Target, a cupin type-2 domain-containing protein from Magnetofaba australis: MTSRSASGEKQMSAIDRFQWASEAEAVADLQRRGYAPSRYDYPPGCHFAEHTHPYEKIVVALSGRFALTLGGETLILESLQGVRVPAGARHAAWTVGEQTVRSLDAAKL

Starting design, an 87-residue minibinder: GLQAIIDLRREFIRMIRDTIRQVIEARRAFIQAIRDGDRARARRKRNRYVSLLIPLAQLLNDMPNVLRARTIRYIRRLMGLEPPDDD

Predicted complex (target, then binder):
Amino acid sequence: MTSRSASGEKQMSAIDRFQWASEAEAVADLQRRGYAPSRYDYPPGCHFAEHTHPYEKIVVALSGRFALTLGGETLILESLQGVRVPAGARHAAWTVGEQTVRSLDAAKL
Amino acid sequence: GLQAIIDLRREFIRMIRDTIRQVIEARRAFIQAIRDGDRARARRKRNRYVSLLIPLAQLLNDMPNVLRARTIRYIRRLMGLEPPDDD
């Protein structure tokens, strides 16, 4: 059964995703790209309601499992994975499971 | 340019104000749940309150340095804390 909704059409266009070998490499790469990475810990039960920023960010899970909704998709970031959140893009996020997510949150103004 | 910085400052102030309002409301709801002895509601309201503090910290960190000191003083006033009186 094939049907296609006109509203909210899911695009197969790439969401910009990243994978690094280490925290140090992630920080260096983000800085090289012009981002300002900062460290945060998100304990179990954290839920960040859908919102936007007028600037872009790259969000990284250094460890733990961090879920995001972006572009109509739900992504799960695991060890040393990141995703770019474009300026103005609606996104929500939450920790998955009982492990604190160690994160890098990198803004580019 | 100067106009771009002014526009960005305005957006940061708006986002901070909106977040602080929610933090204050979440804190009140958490305290009320504790007073009512409703453990399940208190846990949910605590999680909401904590989940708002992190985005507030991220906004403060993301903003240009020149704006941060004034914004921290503003937040301390809203939360009932006295700012340090030094330059």
């Amino acid at each position: 059964m094939t049907s296609r909704s006109a509203s909210g059409e899911k695009q197969m266009s790439a969401i910009d995703r990243f994978q690094w070998a280490s925290e140090a490499e992630a920080v260096a790469d983000l800085q090289r790209r012009g981002y300002a990475p900062s460290r945060y810990d998100y304990p179990p039960g954290c839920h960040f309601a859908e919102h936007t920023h007028p600037y872009e960010k790259i969000v990284v899970a250094l460890s733990g499992r961090f879920a995001l909704t972006l572009g109509g998709e739900t992504l799960i970031l695991e060890s040393l994975q990141g995703v770019r959140v474009p300026a103005g893009a609606r996104h929500a996020a939450w920790t998955v499971g009982e492990q604190t997510v160690r994160s890098l949150d990198a803004a580019k103004l | 340019g100067l106009q771009a910085i002014i526009d960005l400052r305005r957006e940061f102030i708006r986002m901070i104000r909106d977040t602080i309002r929610q933090v204050i409301e979440a804190r009140r709801a958490f305290i009320q749940a504790i007073r009512d002895g409703d453990r399940a509601r208190a846990r949910r309201k605590r999680n909401r309150y904590v989940s708002l503090l992190i985005p507030l910290a991220q906004l403060l960190n993301d903003m240009p340095n020149v704006l941060r000191a004034r914004t921290i003083r503003y937040i301390r006033r809203l939360m009932g804390l006295e700012p340090p009186d030094d330059d």

The site on the target combined strand residues (A36, S38, Y40 to Y42, K57, D105, A107 and K108) with loop residues (P43 to F48, H51 to Y55, and L109). All structures and binding effects described here were predicted by computation, and none was measured.

In the starting design, binder helix 1 laid E11 and M15 against target P54, and F12 against target Y55. On helix 2, I54 rested on target Y42 and F48, P55 on target F48, and P64 on target L109. Binder Q58 lay against target Y40 and hydrogen-bonded to Y42, while binder N61 hydrogen-bonded to target S38. Binder D62 touched target Y55 and A107, hydrogen-bonded to Y55 and formed a salt bridge with K57. This design was the first running best.

Modeling suggested that, upon E11S and I75L, the binder gained affinity for the target. On helix 1, E11 had rested against target P54, which the shorter serine only brushed. Position 75, on helix 2, had no lasting target contact as either isoleucine or leucine. Taking a charge away from a nonpolar proline ring may have helped, but the contacts offered no clear explanation, and neither edit was tested alone. Both were carried forward.

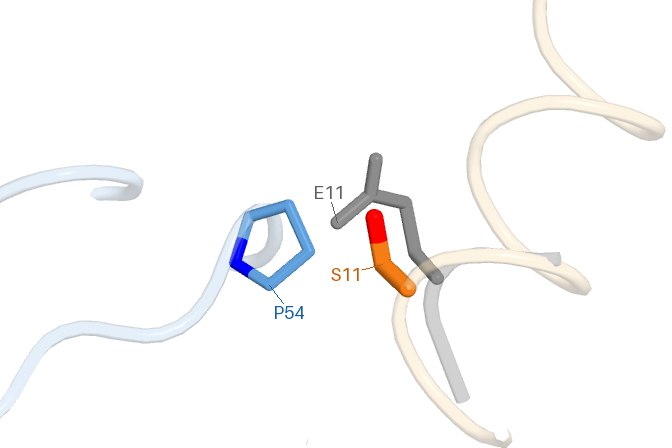
E11S beside target P54, with the old side chain in gray, the new one in orange and target residues in blue. Throughout, dashed lines are the polar contacts of just the one model drawn; the discussion ignores those that don't recur across predictions.

Once L59F was introduced, the binder was predicted to bind far more weakly. L59, on helix 2, had only grazed target H53 and Y55, and with phenylalanine the model could not place the binder reliably. A light contact need not mean spare room: the larger, rigid ring may have crowded this target loop or the binder's own helices. L59 was kept.

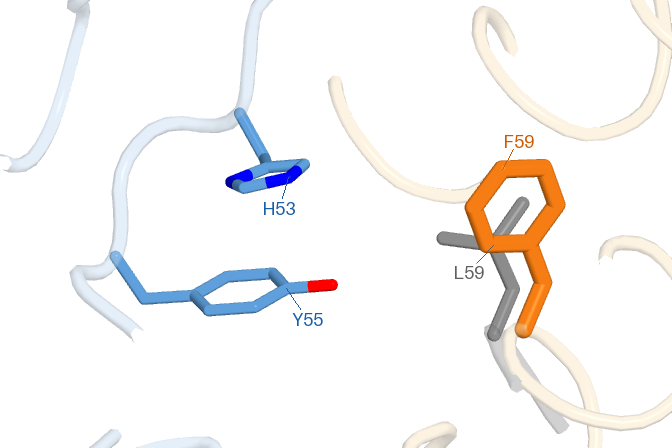
L59F with target H53 and Y55.

The predicted affinity of the variant with L8M and S51D showed a steep decline from the running best. Binder L8, on helix 1, had lightly touched target P54 and Y55, and S51, on helix 2, had hydrogen-bonded to the backbone of target H47. The variant had no dependable docked structure. Aspartate normally cannot donate a hydrogen bond as serine can, and its charge is costly to bury, but either edit could have caused the loss. Both were discarded.

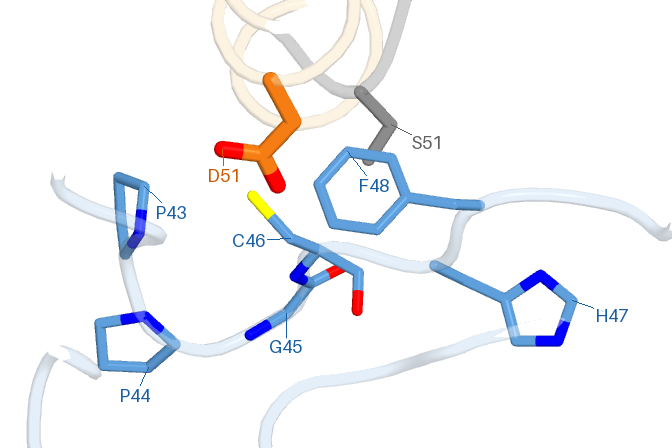
S51D, laid onto the earlier design's pose, with the target loop from P43 to F48.

With Q58H and L59M in the binder, the computed verdict was much worse binding. Q58 had lain against target Y40 and hydrogen-bonded to Y42, while its neighbor L59 skimmed target H53 and Y55. How the variant docked remained uncertain. Histidine is polar too, but its ring may not reproduce the reach and geometry of the glutamine amide. Its effect could not be separated from that of the methionine, and neither was kept.

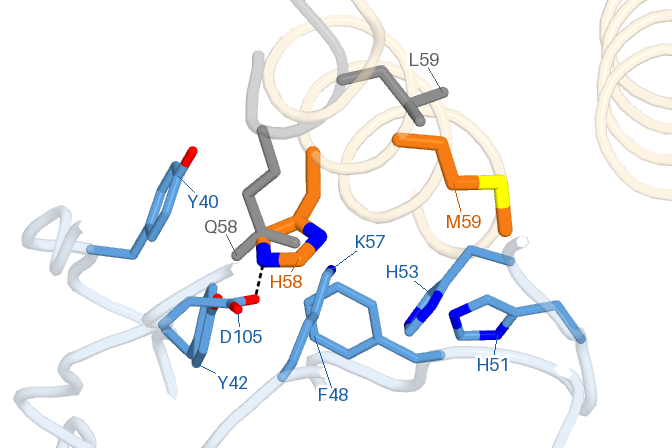
Q58H and L59M among target Y40, Y42, F48, H51, H53, K57 and D105.

Variant F12I, modeled against the target, showed a large loss in affinity. In the running best, F12 extended from helix 1 onto target Y55 and L109; with isoleucine, no convincing complex emerged. Since both side chains are hydrophobic, the result suggested that the length and flat face of the phenyl ring mattered here. F12 stayed.

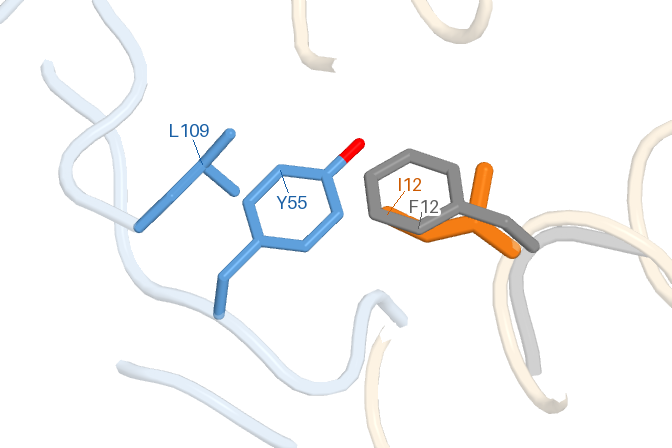
F12I with target Y55 and L109.

The modeled complex suggested that F12V with Q58M, versus the running best, greatly loosened binding. The binder docked in a different way. V12 lay against target P43 in place of Y55 and L109, and M58 met target F48 and H51 in place of Y40 and Y42. Losing both the aromatic ring and the hydrogen-bonding amide may have left too little to hold the original arrangement. The pair was dropped.

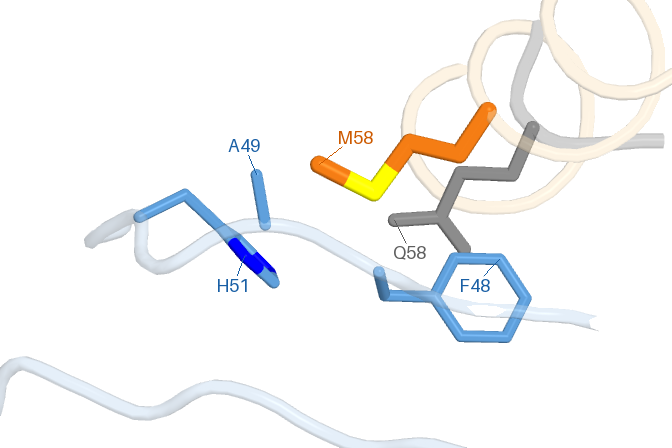
Q58M with target F48, A49 and H51, the old binder laid onto the new pose.

Upon Q58A, modeling suggested that the binder lost much of its affinity. Alanine has neither the length that had covered target Y40 nor the amide that had bonded to target Y42, and the model no longer settled on a binding position. This single edit showed that the prediction depended on the glutamine, though not whether its packing or its hydrogen bond mattered more. Q58 was retained.

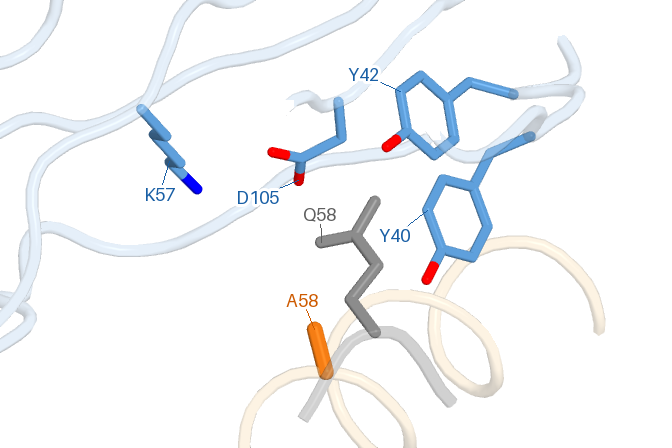
Q58A with target Y40, Y42, K57 and D105.

Once L8M was introduced on its own, the design became a far weaker binder in the model. M8 sat more fully against target P54 and Y55 than L8 had, so the contacts did not account for the loss. The edit was rejected. Because it was this damaging alone, the earlier loss with L8M and S51D could not be pinned on the aspartate.

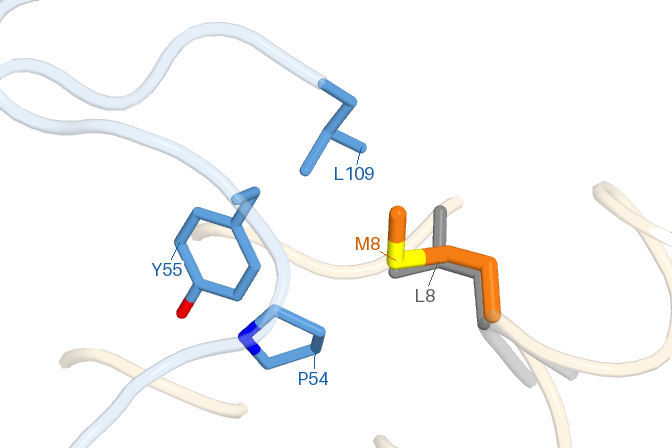
L8M with target P54, Y55 and L109.

For V50E with D62V, computed affinity fell far below that of the running best. On helix 2, V50 had just reached target C46. D62 had touched target Y55 and A107, hydrogen-bonded to Y55 and paired with the positive K57, although it also lay near the negative target D105. The variant could not be docked with confidence. Valine would remove that repulsion but also both polar bonds, plausibly a poor trade, and the new charge at position 50 may have contributed. Neither edit was kept.

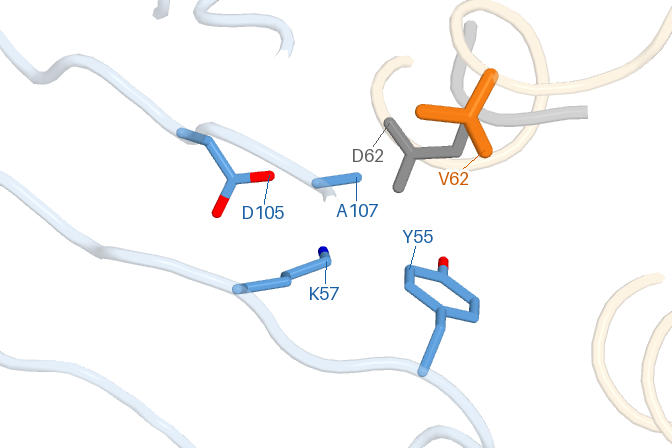
D62V, laid onto the earlier design's pose, with target Y55, K57, D105 and A107.

The predicted verdict on V50I with Q58L was sharply worsened binding. No trustworthy complex was obtained. Isoleucine added only a little bulk where V50 had brushed target C46, whereas leucine could not replace the hydrogen bond from Q58 to target Y42. Given the result with Q58A, position 58 was the likelier cause, though V50I was never tested alone. Both were set aside.

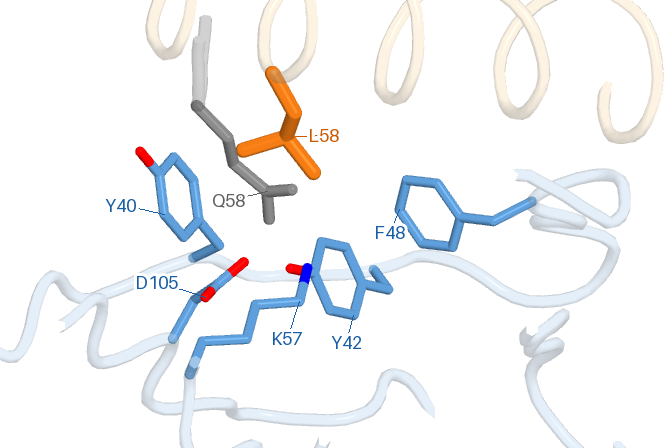
Q58L with target Y40, Y42, F48, K57 and D105.

The variant with N61R and D62I gave a large loss in predicted affinity. These helix 2 neighbors had supplied polar links to the target, N61 to S38 and D62 to Y55 and K57, and after the edits the binder's placement was unresolved. Isoleucine cannot make such bonds, and arginine is much longer than asparagine. Together they also turned a negative patch positive near target K57, which may have been unfavorable. The running best was unchanged.

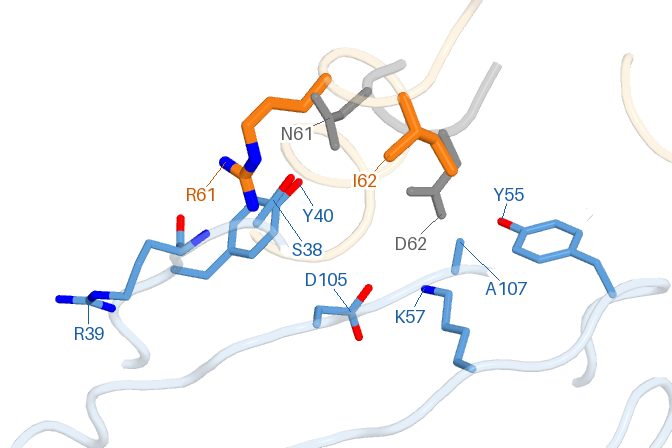
D62I and N61R, laid onto the earlier design's pose, with target S38, R39, Y40, Y55, K57, D105 and A107.

The model suggested that S51L with A57E loosened binding severely relative to the running best. Binder S51 had bonded to the backbone of target H47, and binder A57, also on helix 2, had made glancing contact with target Y40. The variant found no reliable position on the target. Each edit put a bigger side chain where a small one had approached the target, and leucine also lacked the hydroxyl, so crowding or the missing bond could explain the result. Neither was adopted.

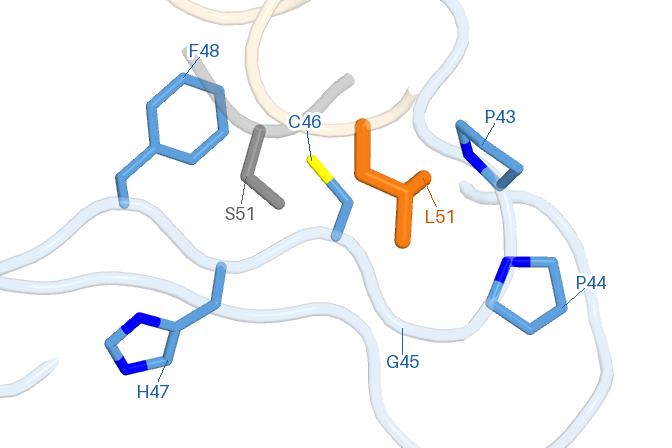
S51L with the target loop from P43 to F48.

Modeling suggested that, upon L8F and S51Q, the binder suffered a large drop in affinity. L8 had lain at the edge of target P54 and Y55, and S51 against the backbone of target H47, but the new contacts could not be established. Glutamine can hydrogen-bond, yet it may be too long for a spot that serine reached. The ring at position 8 was equally suspect, and both edits were dropped.

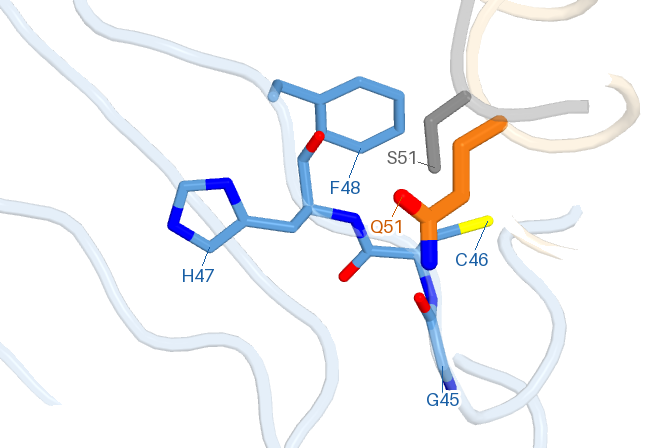
S51Q, laid onto the earlier design's pose, with target G45, C46, H47 and F48.

Once V23I and N65I were introduced, the design was predicted to be a tighter binder. Position 23, on helix 1, stayed clear of the target. On helix 2, N65 had made no lasting contact, while I65 lightly touched the nonpolar target A36 and L109. More changed elsewhere: binder L8 settled onto target P54, A69 met target L109, and R70 hydrogen-bonded to the backbone of target K108. The pair may have helped the helices seat better, although neither edit could be credited alone. Both entered the running best.

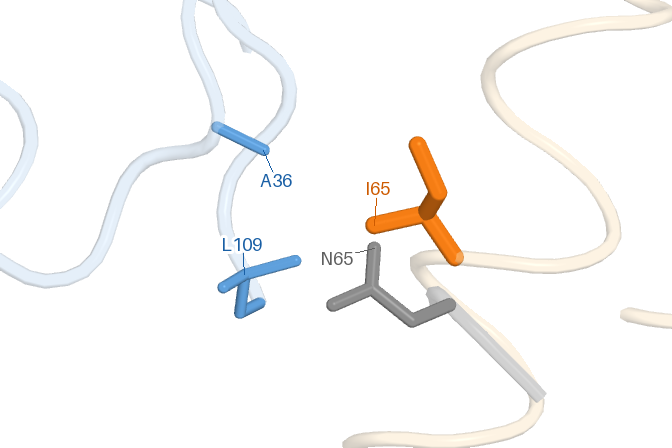
N65I with target A36 and L109, the old binder laid onto the new pose.

With S51F and D62F, expected affinity declined steeply from the new running best. The edits removed the hydroxyl that had bonded to the backbone of target H47 and the carboxylate that had engaged target Y55 and K57. The model gave no credible docking arrangement. Although the site is rich in aromatic residues, these positions faced polar partners, which bulky phenyl rings would probably have left unsatisfied. S51 and D62 stayed.

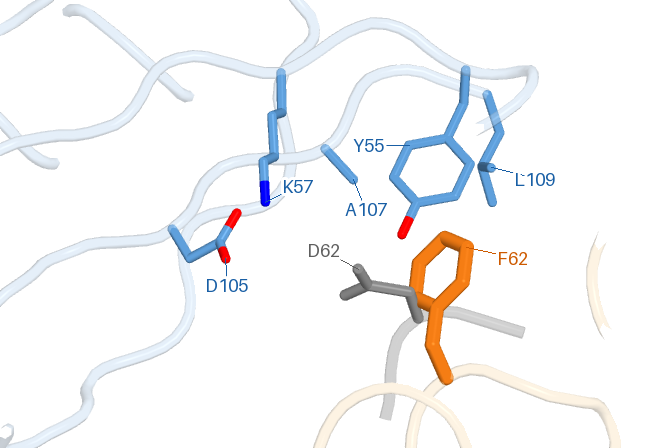
D62F with target Y55, K57, D105, A107 and L109.

For P55F in the binder, the computed verdict was improved binding. P55, on helix 2, had touched only target F48. Phenylalanine kept that contact and extended to target H51 and H53, probably filling space among their rings. Replacing a proline also restores a backbone NH, which may have steadied the helix, so packing need not have been the whole reason. P55F was carried forward.

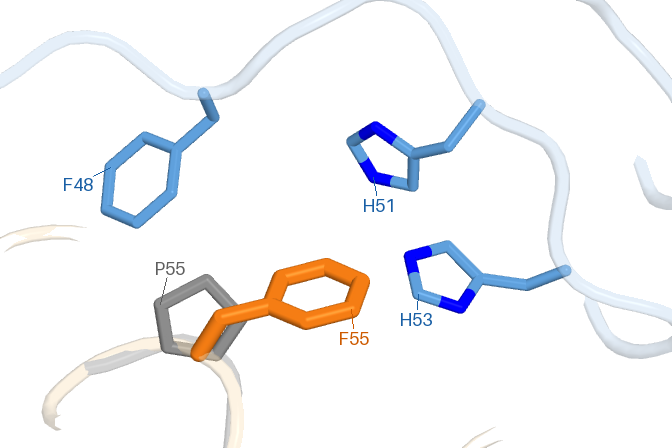
P55F with target F48, H51 and H53.

Variant S51H, modeled against the target, showed a large loss in affinity. The binder's new histidine still hydrogen-bonded to the backbone of target H47 and also lay against target C46 and H47. However, binder N47 lost its contact with target G45. A hydrogen bond alone was evidently insufficient, and the larger ring may have held this part of helix 2 away from the loop. Serine was kept.

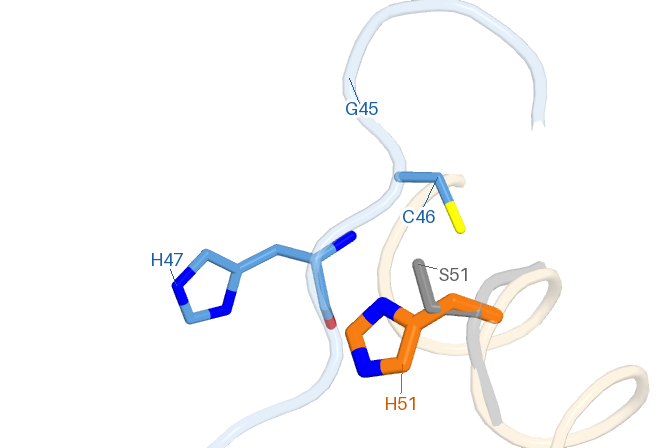
S51H with target G45, C46 and H47.

The modeled complex suggested that L8W with I65L, versus the running best, loosened binding. W8 rested on target P54 as L8 had. L65 sat against target A107 and L109, where I65 had only brushed A36 and L109, and binder V66 gained contact with target Y55. In exchange, binder S11 and M15 came off target P54, and binder F55 came off target H53. The binder may have shifted at the expense of its hold on that loop, though which edit was responsible was unclear. Both were discarded.

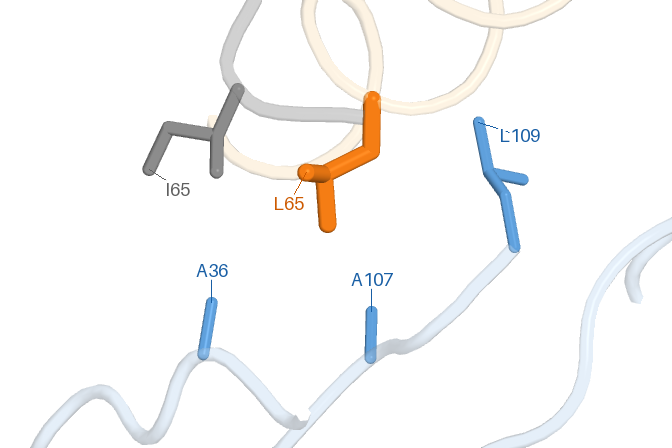
I65L with target A36, A107 and L109.

Modeling suggested that, upon F55M and I65V, the binder roughly retained its affinity. Binder M55 still lay against target F48 and H51 but no longer against H53, and V65 grazed target A36 and L109 much as I65 had. Binder S11 lost its contact with target P54. An aromatic ring at position 55 therefore seemed dispensable, at least in this combination. With no clear gain, the running best stood.

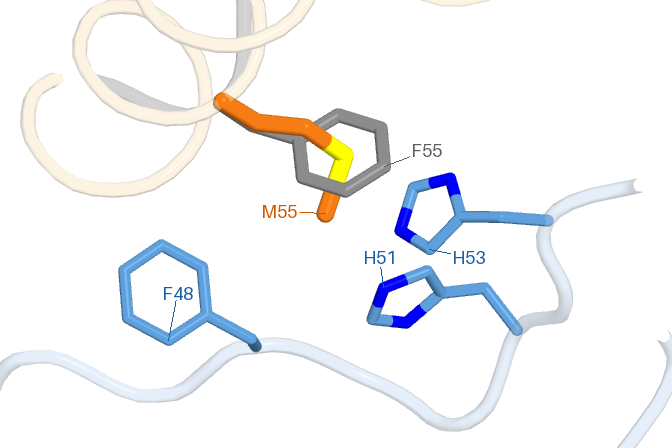
F55M with target F48, H51 and H53.

The best design overall carried E11S, V23I, P55F, N65I and I75L, and was predicted to bind far better than the starting design, with a confidently modeled interface.

Final design: GLQAIIDLRRSFIRMIRDTIRQIIEARRAFIQAIRDGDRARARRKRNRYVSLLIFLAQLLNDMPIVLRARTIRYLRRLMGLEPPDDD

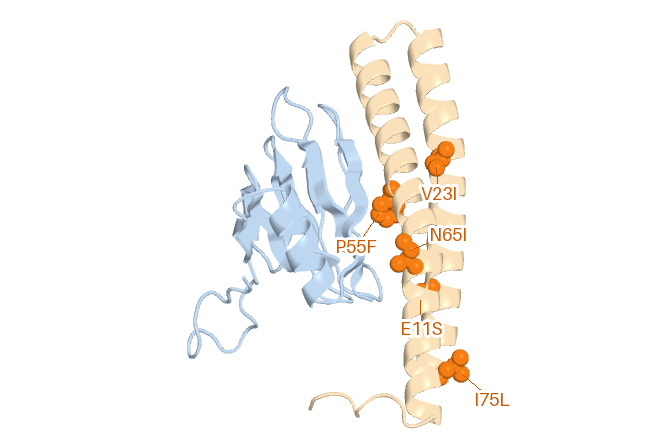
The final complex, with the target in pale blue, the binder in pale orange and side chains that differ from the start as orange spheres.

Against this target, the predictions favor a helix that combines nonpolar packing with well-placed polar side chains. On binder helix 2, they favor a small serine at 51 for the backbone of target H47, glutamine at 58 for target Y40 and Y42, and aspartate at 62 for target Y55 and K57. N61 adds a bond to target S38, although positions 61 and 62 were changed only alongside other edits. Binder I54 covers target Y42 and F48, and position 55 suits a large hydrophobic side chain reaching target F48 and H51, either phenylalanine or apparently methionine. Isoleucine or valine appears to suit position 65, with binder A69, R70 and R73 engaging the end of the target chain at K108 and L109. On helix 1, the predictions favor phenylalanine at 12 against target Y55, with L8, S11 and M15 around target P54.

They argue against enlarging binder positions 51 or 59, shrinking F12, replacing L8 or Q58, and trading D62 for a hydrophobic residue. Extra contact at one position is a poor guide to predicted affinity, especially when contacts with the target loops are lost elsewhere.